# Antibody variants against a manganese transport regulator

A histidine on a helix of the target, a manganese transport regulator from Bacillales, lay against a cluster of light-chain side chains in the starting antibody Fv. All structures and binding effects described here, however plausible, were computed rather than measured.

Target sequence: MVISANKEKYLIEIYSNQDNEGYTRVSDLAKSLQVSVPSVSKMAKKLKDEELIEFQRYKMIKLTEKGEEVCKHLLENRHVLVQFLRYIGVDEDKVENEVKSIENTFSRDVIHLIDRFLKNTSME

Starting design: VH: QVQLVQSGAEVKKPGASVKVSCKASGYTSTRAIIEWVRQAPRQGLEWMGEINMEDGTTRLNQKFKDRVTMTRDTSTSTVYMELSSLRSEDTAVYYCARRAGAFVTFYWGQGTLVTVSS VL: DIVMTQTPLSLSVTPGQPASISCRSSQSLRNKVGLSSLYWYLHKPGQPPQLLIYEALMRDSGVPDRFSGSGSGTDFTLKISRVEAEDVGVYYCMQRLQVPYTFGGGTKVEIK

Here is the predicted structure of the unmutated complex.
């Protein structure tokens, strides 16, 4: 679980830090995640082995098509959980920590049901 | 299903005020946020502000400063946008839109044309 | 205020061909939870704006899969894989990270 959650954290940060051509610098990723460059390089190798990124010369990272699809799915799930936490009254300063606590716990089906519930409630 | 029905078109002179209503039917939640967006002829869209139905608090575009007031009446599920000290550049179609918190699903009113002419 | 810059100002597209619209923000739209607060709308004359893409990436319910969003931070793209006649209108990006929420200047899409 922790290793899976850590991979997801990296994918989202790679996506969030990409430039106009879709590249993310290892150094920028290290700053954003507040980890060492060697730690980023180690995780990047794992993500490359899973075909989720291309690890290029000059310490540049690019999401593969597979990696981009995984990242889009993760961000969609996070969006639903953020909306749910706000709906039930979680303080804004706590939302980030609460999302991180639960986002890898719920199955895709449960998150889909939460999304449907929120959409039906907003229609009322 | 939610419907937003806005008041009818208005013609005003410069310096007057206009008050546009937006009534929601088919919803009972007080957690909704109602936003106002306008579009002048051959211009882009412009966000004017929003009002929280639950507590009546507003967040307004500073461009309008003290010229815009937003209020709500929870008993009739109606919000009002009032724009004062009208100028010719305020001629636009004014839309209300409903969302609940950070929800992405929007329900739009039909639009209200406000014409400001001397 | 966050300035939203769209390019191009207009597109004339042969039916069935792809279209791509760029939106750039004057500052990052990434919020504290890692989502980009960027929205794409289609506005047709006589109708209210229609949401197409939310949080930069996700299609709204009922939006055809020929529409896709990409990008993060400051640079965003809306792609239409095959433009159809019903896609004619003015496309706007909008940031909802901070008040006042702001739109790009619009991109008019027409069929040749």
């Amino acid at each position: 679980m922790v290793i899976s959650a850590n991979k997801e954290k990296y994918l989202i940060e790679i996506y969030s830090n990409q430039d106009n051509e879709g590249y993310t610098r290892v150094s920028d990723l290290a700053k954003s995640l507040q980890v060492s460059v060697p730690s980023v390089s180690k995780m990047a190798k794992k993500l490359k082995d899973e075909e989720l990124i291309e690890f290029q010369r000059y310490k540049m990272i690019k999401l593969t098509e597979k990696g981009e699809e995984v990242c889009k799915h993760l961000l969609e799930n996070r969006h639903v959980l953020v909306q749910f936490l706000r709906y039930i009254g979680v303080d804004e300063d706590k939302v980030e920590n609460e999302v991180k606590s639960i986002e890898n716990t719920f199955s895709r089906d449960v998150i889909h049901l939460i999304d449907r519930f929120l959409k039906n409630t907003s229609m009322e | 299903q939610v419907q937003l029905v806005q008041s009818g078109a208005e013609v005003k002179k410069p310096g007057a005020s206009v008050k546009v209503s937006c009534k929601a039917s088919g919803y009972t939640s007080t957690r909704a946020i109602i936003e106002w967006v306008r579009q002048a002829p051959r211009q882009g869209l412009e966000w004017m502000g929003e009002i929280n139905m639950e507590d009546g608090t507003t967040r307004l575009n500073q461009k309008f400063k003290d010229r815009v007031t937003m209020t709500r009446d929870t008993s009739t599920s109606t919000v009002y946008m009032e724009l004062s000290s009208l100028r010719s550049e305020d001629t636009a179609v004014y839309y209300c839109a409903r969302r609940a918190g950070a929800f992405v699903t929007f329900y739009w009113g039909q639009g209200t044309l406000v014409t400001v002419s001397s | 205020d966050i300035v939203m810059t769209q390019t191009p100002l207009s597109l004339s597209v042969t039916p069935g061909q792809p279209a791509s619209i760029s939106c750039r923000s004057s500052q990052s739209l990434r919020n504290k939870v890692g989502l980009s607060s960027l929205y794409w709308y289609l506005h047709k004359p006589g109708q209210p704006p229609q949401l197409l893409i939310y949080e930069a990436l996700m299609r709204d319910s009922g939006v055809p899969d020929r529409f896709s969003g990409s990008g993060s931070g400051t640079d965003f793209t809306l792609k239409i894989s095959r433009v159809e006649a019903e896609d004619v209108g003015v496309y706007y990006c909008m940031q909802r990270l901070q008040v006042p929420y702001t739109f790009g200047g619009g991109t008019k899409v027409e069929i040749k």

Numbering runs sequentially along each chain. Binder residues are marked heavy or light, and all others, including that histidine, His79, belong to the target. Each variant was made from, and compared with, the best design so far, called the template.

## 1. Heavy 28 and 100

With tyrosine in place of heavy Thr28 and leucine in place of heavy Ala100, the binder was predicted to be a looser partner. Heavy Thr28, in CDR-H1, had shared a backbone hydrogen bond with Glu124, while heavy Ala100, in CDR-H3, had rested against Ser122. The variant could not be placed reliably, so neither edit could be singled out.

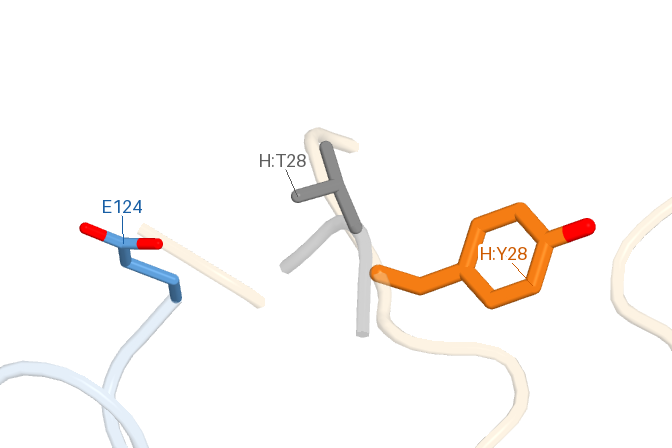
Tyrosine in place of heavy Thr28 beside Glu124, with the old side chain gray, the new one orange and the target blue. Throughout, dashed lines are the polar contacts of just the one model drawn; the text follows the consensus of the predictions, so the two can differ.

## 2. Heavy 103 and 107, light 35

Methionine in place of heavy Phe103, valine in place of heavy Tyr107 and asparagine in place of light Leu35 were together computed as unfavorable for binding. The heavy aromatics had only grazed Gln83 and Met123, whereas light Leu35, in CDR-L1, had packed against Leu75 and His79. A polar amide may suit that patch poorly, although no dependable structure emerged.

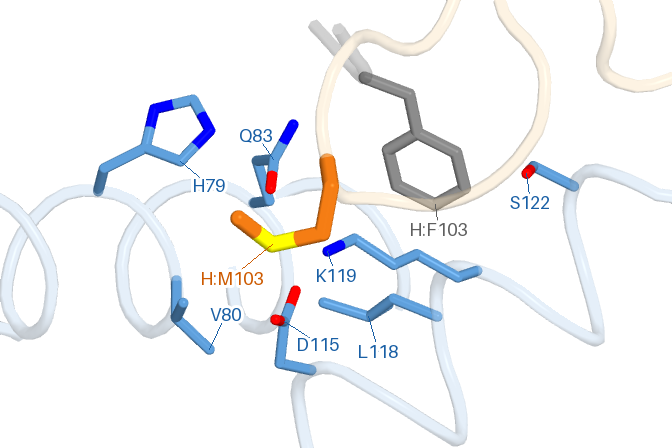
Methionine in place of heavy Phe103, overlaid on the template's pose near Gln83, Leu118 and Ser122.

## 3. Light 35

The predicted outcome of phenylalanine in place of light Leu35 was a loss of binding. The new contacts were uncertain. Since the side chain stayed hydrophobic, the surface at Leu75 and His79 probably discriminated by size or shape.

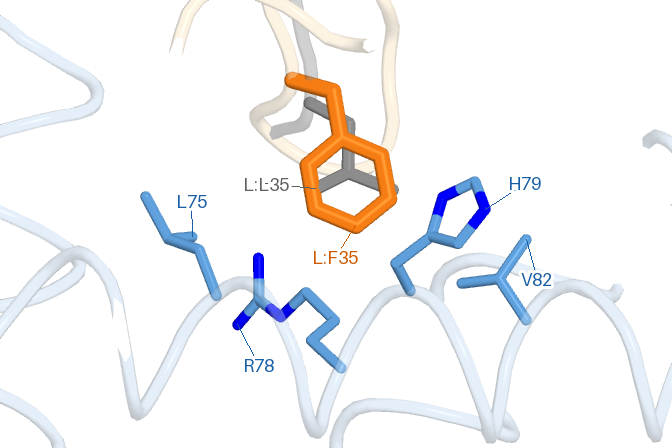
Phenylalanine in place of light Leu35, with Leu75, Arg78, His79 and Val82.

## 4. Light 57

The binder with phenylalanine in place of light Leu57 was a stronger predicted hit than the template. In CDR-L2, leucine had touched Tyr15 and Leu75; the ring instead lay against Lys72, Leu75 and Glu76. Its broad face plausibly covered the nonpolar parts of these helical side chains better, outweighing the lost contacts between light Ser72 and Ser16. This variant became the template.

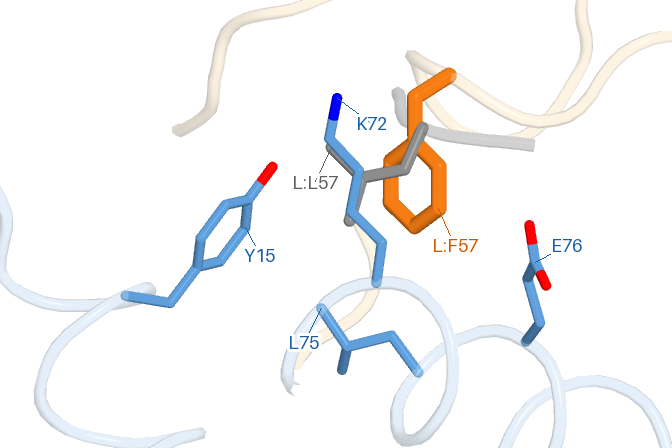
Phenylalanine in place of light Leu57, with Tyr15, Lys72, Leu75 and Glu76.

## 5. Heavy 104, light 30 and 35

The variant with tyrosine in place of heavy Val104, lysine in place of light Arg30 and isoleucine in place of light Leu35 was predicted to bind far worse. Light Arg30 had formed a salt bridge with Glu13 and hydrogen bonds with Ser16, a network that lysine might not reproduce. The other edits altered side chains beside His79. Without a trustworthy pose, these effects remained inseparable.

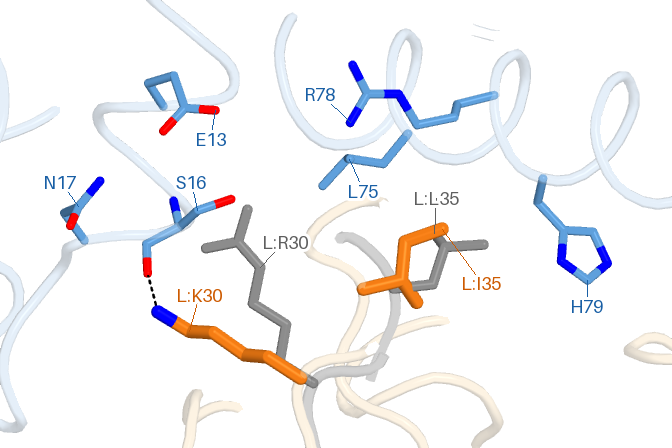
Lysine in place of light Arg30 and isoleucine in place of light Leu35, with Glu13, Ser16, Leu75 and His79.

## 6. Heavy 27, light 57

Given tryptophan in place of heavy Tyr27 and proline in place of light Phe57, the binder was modelled as a far looser partner. Heavy Tyr27 had leaned on Glu124. Proline removed the aromatic ring covering Lys72, Leu75 and Glu76 and may have distorted CDR-L2, but the complex was too uncertain to tell.

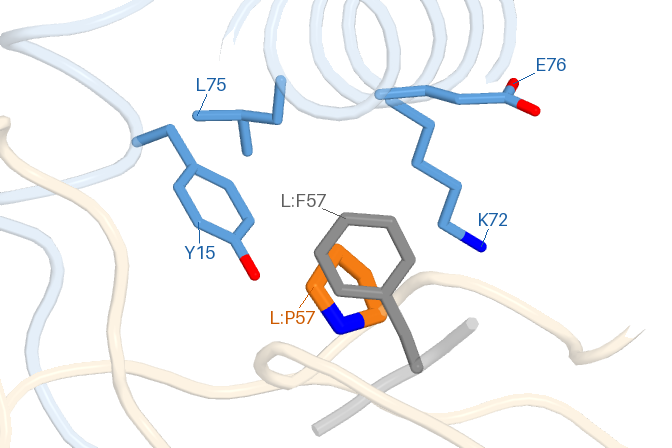
Proline in place of light Phe57, with Tyr15, Lys72, Leu75 and Glu76.

## 7. Heavy 27, light 33 and 34

Lysine in place of heavy Tyr27, leucine in place of light Val33 and glutamate in place of light Gly34 had a strongly unfavorable predicted effect. Light Val33 had fitted against Val82 and Glu96, its backbone hydrogen-bonded to Arg78, while light Gly34 skimmed the surface. Enlarging both may have crowded CDR-L1, though no reliable arrangement was obtained.

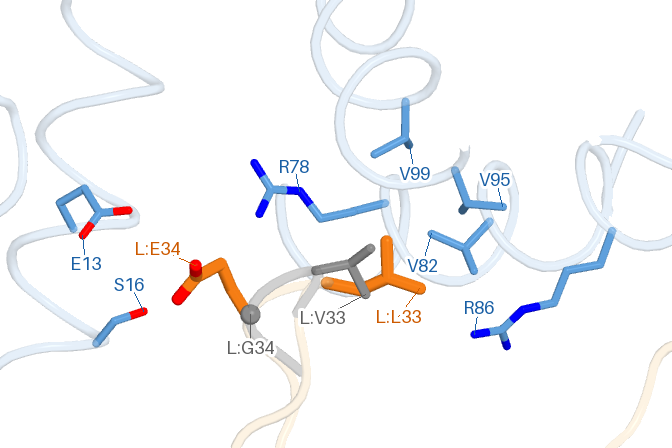
Leucine in place of light Val33 and glutamate in place of light Gly34, overlaid on the template's pose near Glu13, Arg78 and Val82.

## 8. Light 54

The computed outcome of phenylalanine in place of light Tyr54 was no real change in binding. Either ring at this framework position rested on His79, suggesting that the hydroxyl contributed little. The template kept tyrosine.

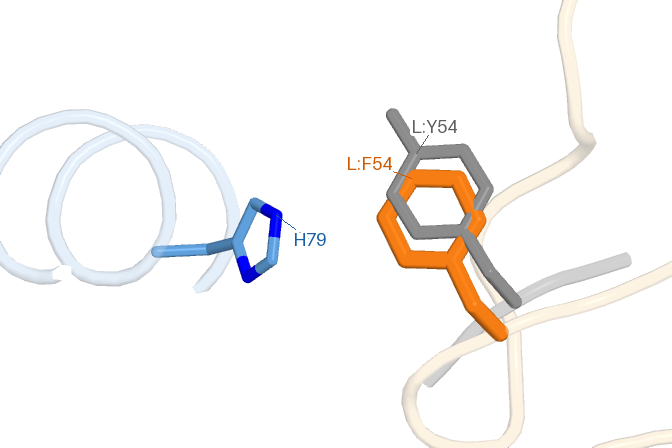
Phenylalanine in place of light Tyr54, with His79.

## 9. Heavy 27, light 54 and 55

The binder with asparagine in place of heavy Tyr27, valine in place of light Tyr54 and aspartate in place of light Glu55 was a comparable predicted hit. Heavy Asn27 gave up the Glu124 contact, and light Val54 scarcely reached His79. However, light Asp55 hydrogen-bonded to His79, where glutamate had only packed, and light Lys32 gained contact with Glu96. Gains and losses may have cancelled, and the template stood.

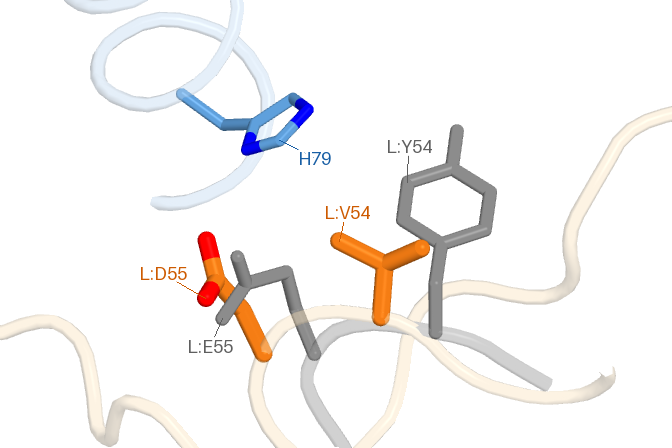
Aspartate in place of light Glu55 and valine in place of light Tyr54, with His79.

## 10. Heavy 100 and 102

The variant with arginine in place of heavy Ala100 and glycine in place of heavy Ala102 was predicted to bind better. Both alanines had made backbone hydrogen bonds to Ser122. The long arginine instead lay against Thr121 and bonded to its backbone. Glycine only brushed Gln83 and Arg86, but its flexibility may have allowed the new hydrogen bond between the heavy Phe103 backbone and Gln83. Both edits entered the template.

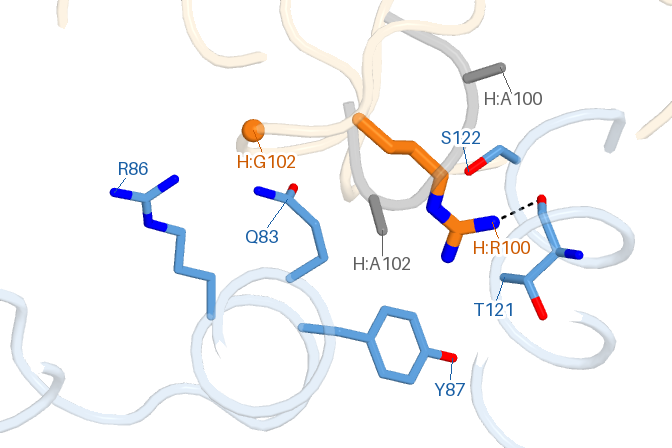
Arginine in place of heavy Ala100 and glycine in place of heavy Ala102, with the old binder overlaid on the new pose near Gln83, Arg86, Thr121 and Ser122.

## 11. Heavy 34, 100 and 102

With threonine in place of heavy Ile34, methionine in place of heavy Arg100 and alanine in place of heavy Gly102, the binder was expected to be a looser partner. Heavy position 34 made no lasting contact either way. Methionine touched Thr121 and Ser122, and alanine touched Gln83, but the hydrogen bonds to Thr121 and from heavy Phe103 to Gln83 disappeared. The added packing apparently did not compensate.

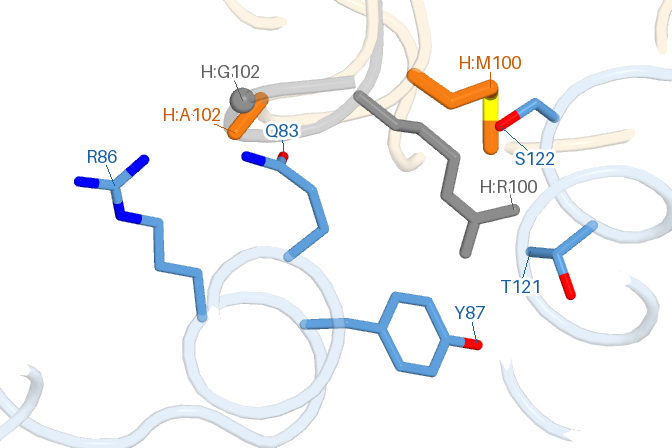
Methionine in place of heavy Arg100 and alanine in place of heavy Gly102, with Gln83, Thr121 and Ser122.

## 12. Light 34

Aspartate in place of light Gly34 was computed as unfavorable for binding. Where glycine had hardly met the target, aspartate packed against Ile12 and formed salt bridges with Arg78 and Lys100. It also approached the like-charged Glu13, and heavy Arg100 lost its packing on Thr121. These costs may have outweighed the new ion pairs.

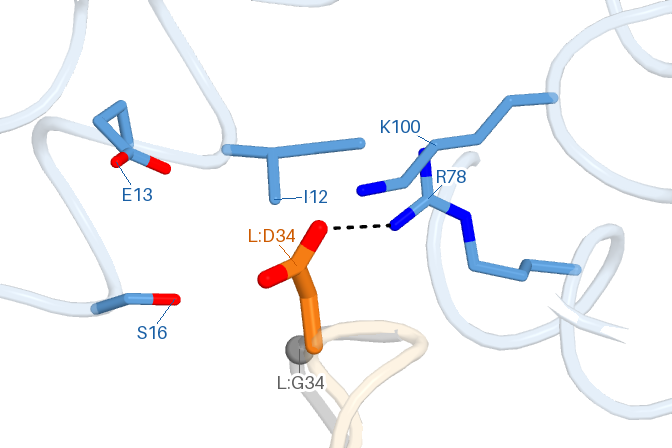
Aspartate in place of light Gly34, with Ile12, Glu13, Arg78 and Lys100.

## 13. Heavy 31, light 58

The predicted outcome of phenylalanine in place of heavy Arg31 and tyrosine in place of light Met58 was a large loss of binding. Heavy Arg31 had hydrogen-bonded to the Tyr87 backbone, which a phenyl ring cannot do. Light Met58 had settled against Glu76 and His79, where a rigid ring might fit poorly. No credible pose distinguished these explanations.

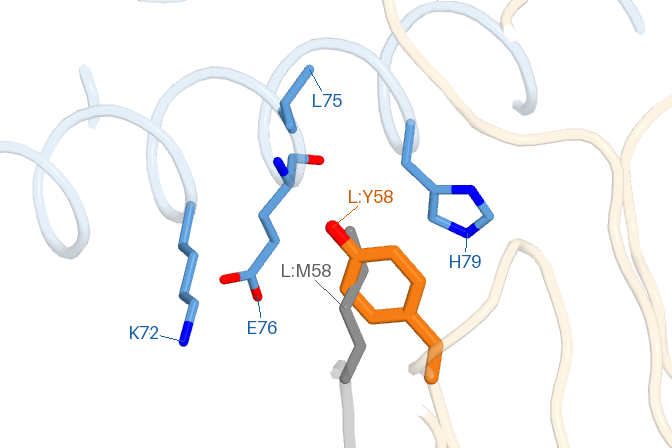
Tyrosine in place of light Met58, with Lys72, Leu75, Glu76 and His79.

## 14. Heavy 107, light 58

The binder with threonine in place of heavy Tyr107 and aspartate in place of light Met58 was a far weaker predicted hit. Heavy Tyr107 had only glanced off the target's C-terminal residues. Aspartate seemed the likelier cause, since it would trade methionine's packing for a negative charge near Glu76, but the geometry remained unresolved.

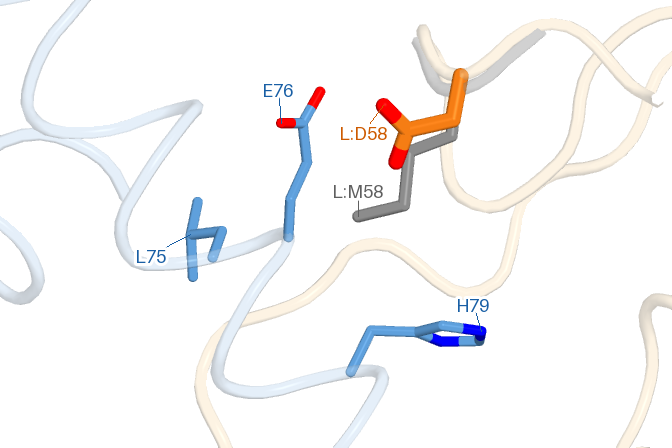
Aspartate in place of light Met58, overlaid on the template's pose near Leu75, Glu76 and His79.

## 15. Heavy 101 and 102, light 34

The variant with lysine in place of heavy Gly101, alanine in place of heavy Gly102 and aspartate in place of light Gly34 was predicted to bind far better. Heavy Ala102 packed against Arg86 and Tyr87 and took over the backbone hydrogen bond to Gln83 from heavy Phe103, while heavy Arg100 lost its Thr121 packing. Light Asp34 again met Ile12 and paired with Arg78, now without closely approaching Glu13. Heavy Lys101, like the glycine before it, made no steady contact.

Aspartate alone had been unfavorable, and alanine had appeared in a weaker variant, so the benefit probably depended on the combination; the contacts did not fully explain it. All three edits were kept.

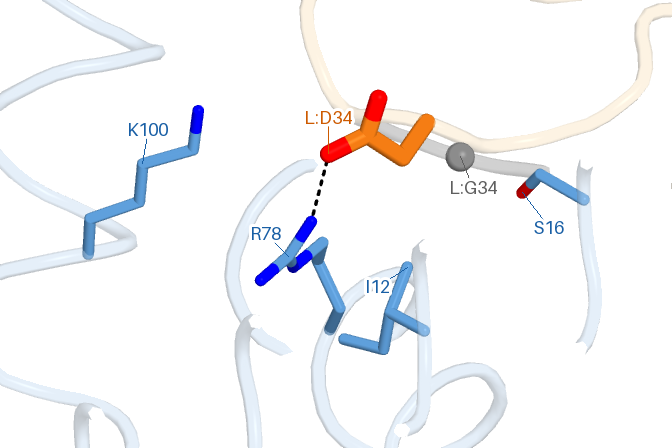
Aspartate in place of light Gly34, with Ile12, Ser16, Arg78 and Lys100.

## Final design and target preferences

Variant 15 was the best overall and was predicted to bind far better than the start. It carried the new heavy Arg100, heavy Lys101, light Asp34 and light Phe57, with heavy position 102 back at alanine.

Final design: VH: QVQLVQSGAEVKKPGASVKVSCKASGYTSTRAIIEWVRQAPRQGLEWMGEINMEDGTTRLNQKFKDRVTMTRDTSTSTVYMELSSLRSEDTAVYYCARRRKAFVTFYWGQGTLVTVSS VL: DIVMTQTPLSLSVTPGQPASISCRSSQSLRNKVDLSSLYWYLHKPGQPPQLLIYEAFMRDSGVPDRFSGSGSGTDFTLKISRVEAEDVGVYYCMQRLQVPYTFGGGTKVEIK

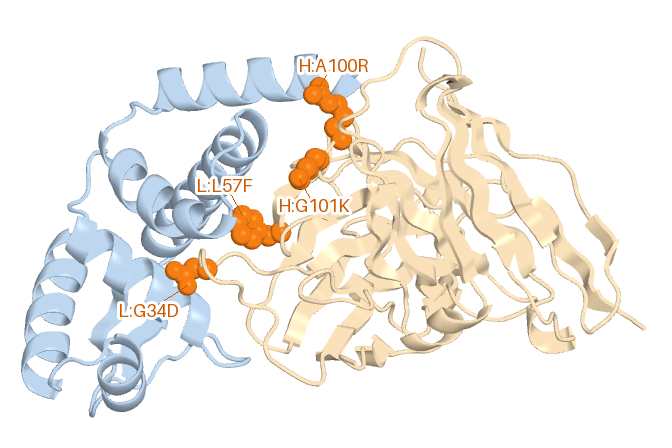
The final complex, with the target pale blue, the binder pale orange and side chains differing from the start as orange spheres.

The predictions favored nonpolar cover over the target helix from Lys72 to His79: phenylalanine at light 57, leucine at light 35 and, on less direct evidence, methionine at light 58. Light 54 was more permissive. Around this patch, the favored design paired light Arg30 with Glu13, fitted light Val33 against Val82, and directed heavy Arg31 and heavy Arg100 to the backbones of Tyr87 and Thr121. A small residue at heavy 102 lay by Gln83, with heavy Phe103 against Tyr87, Leu118 and Ser122.

Light Asp34, paired with Arg78, was favored only alongside heavy Lys101 and heavy Ala102. The predictions argued against adding it alone, and against phenylalanine at light 35. Proline at light 57, tyrosine or aspartate at light 58, and removal of the hydrogen-bonding arginines also appeared best avoided, although each was tested only with other edits.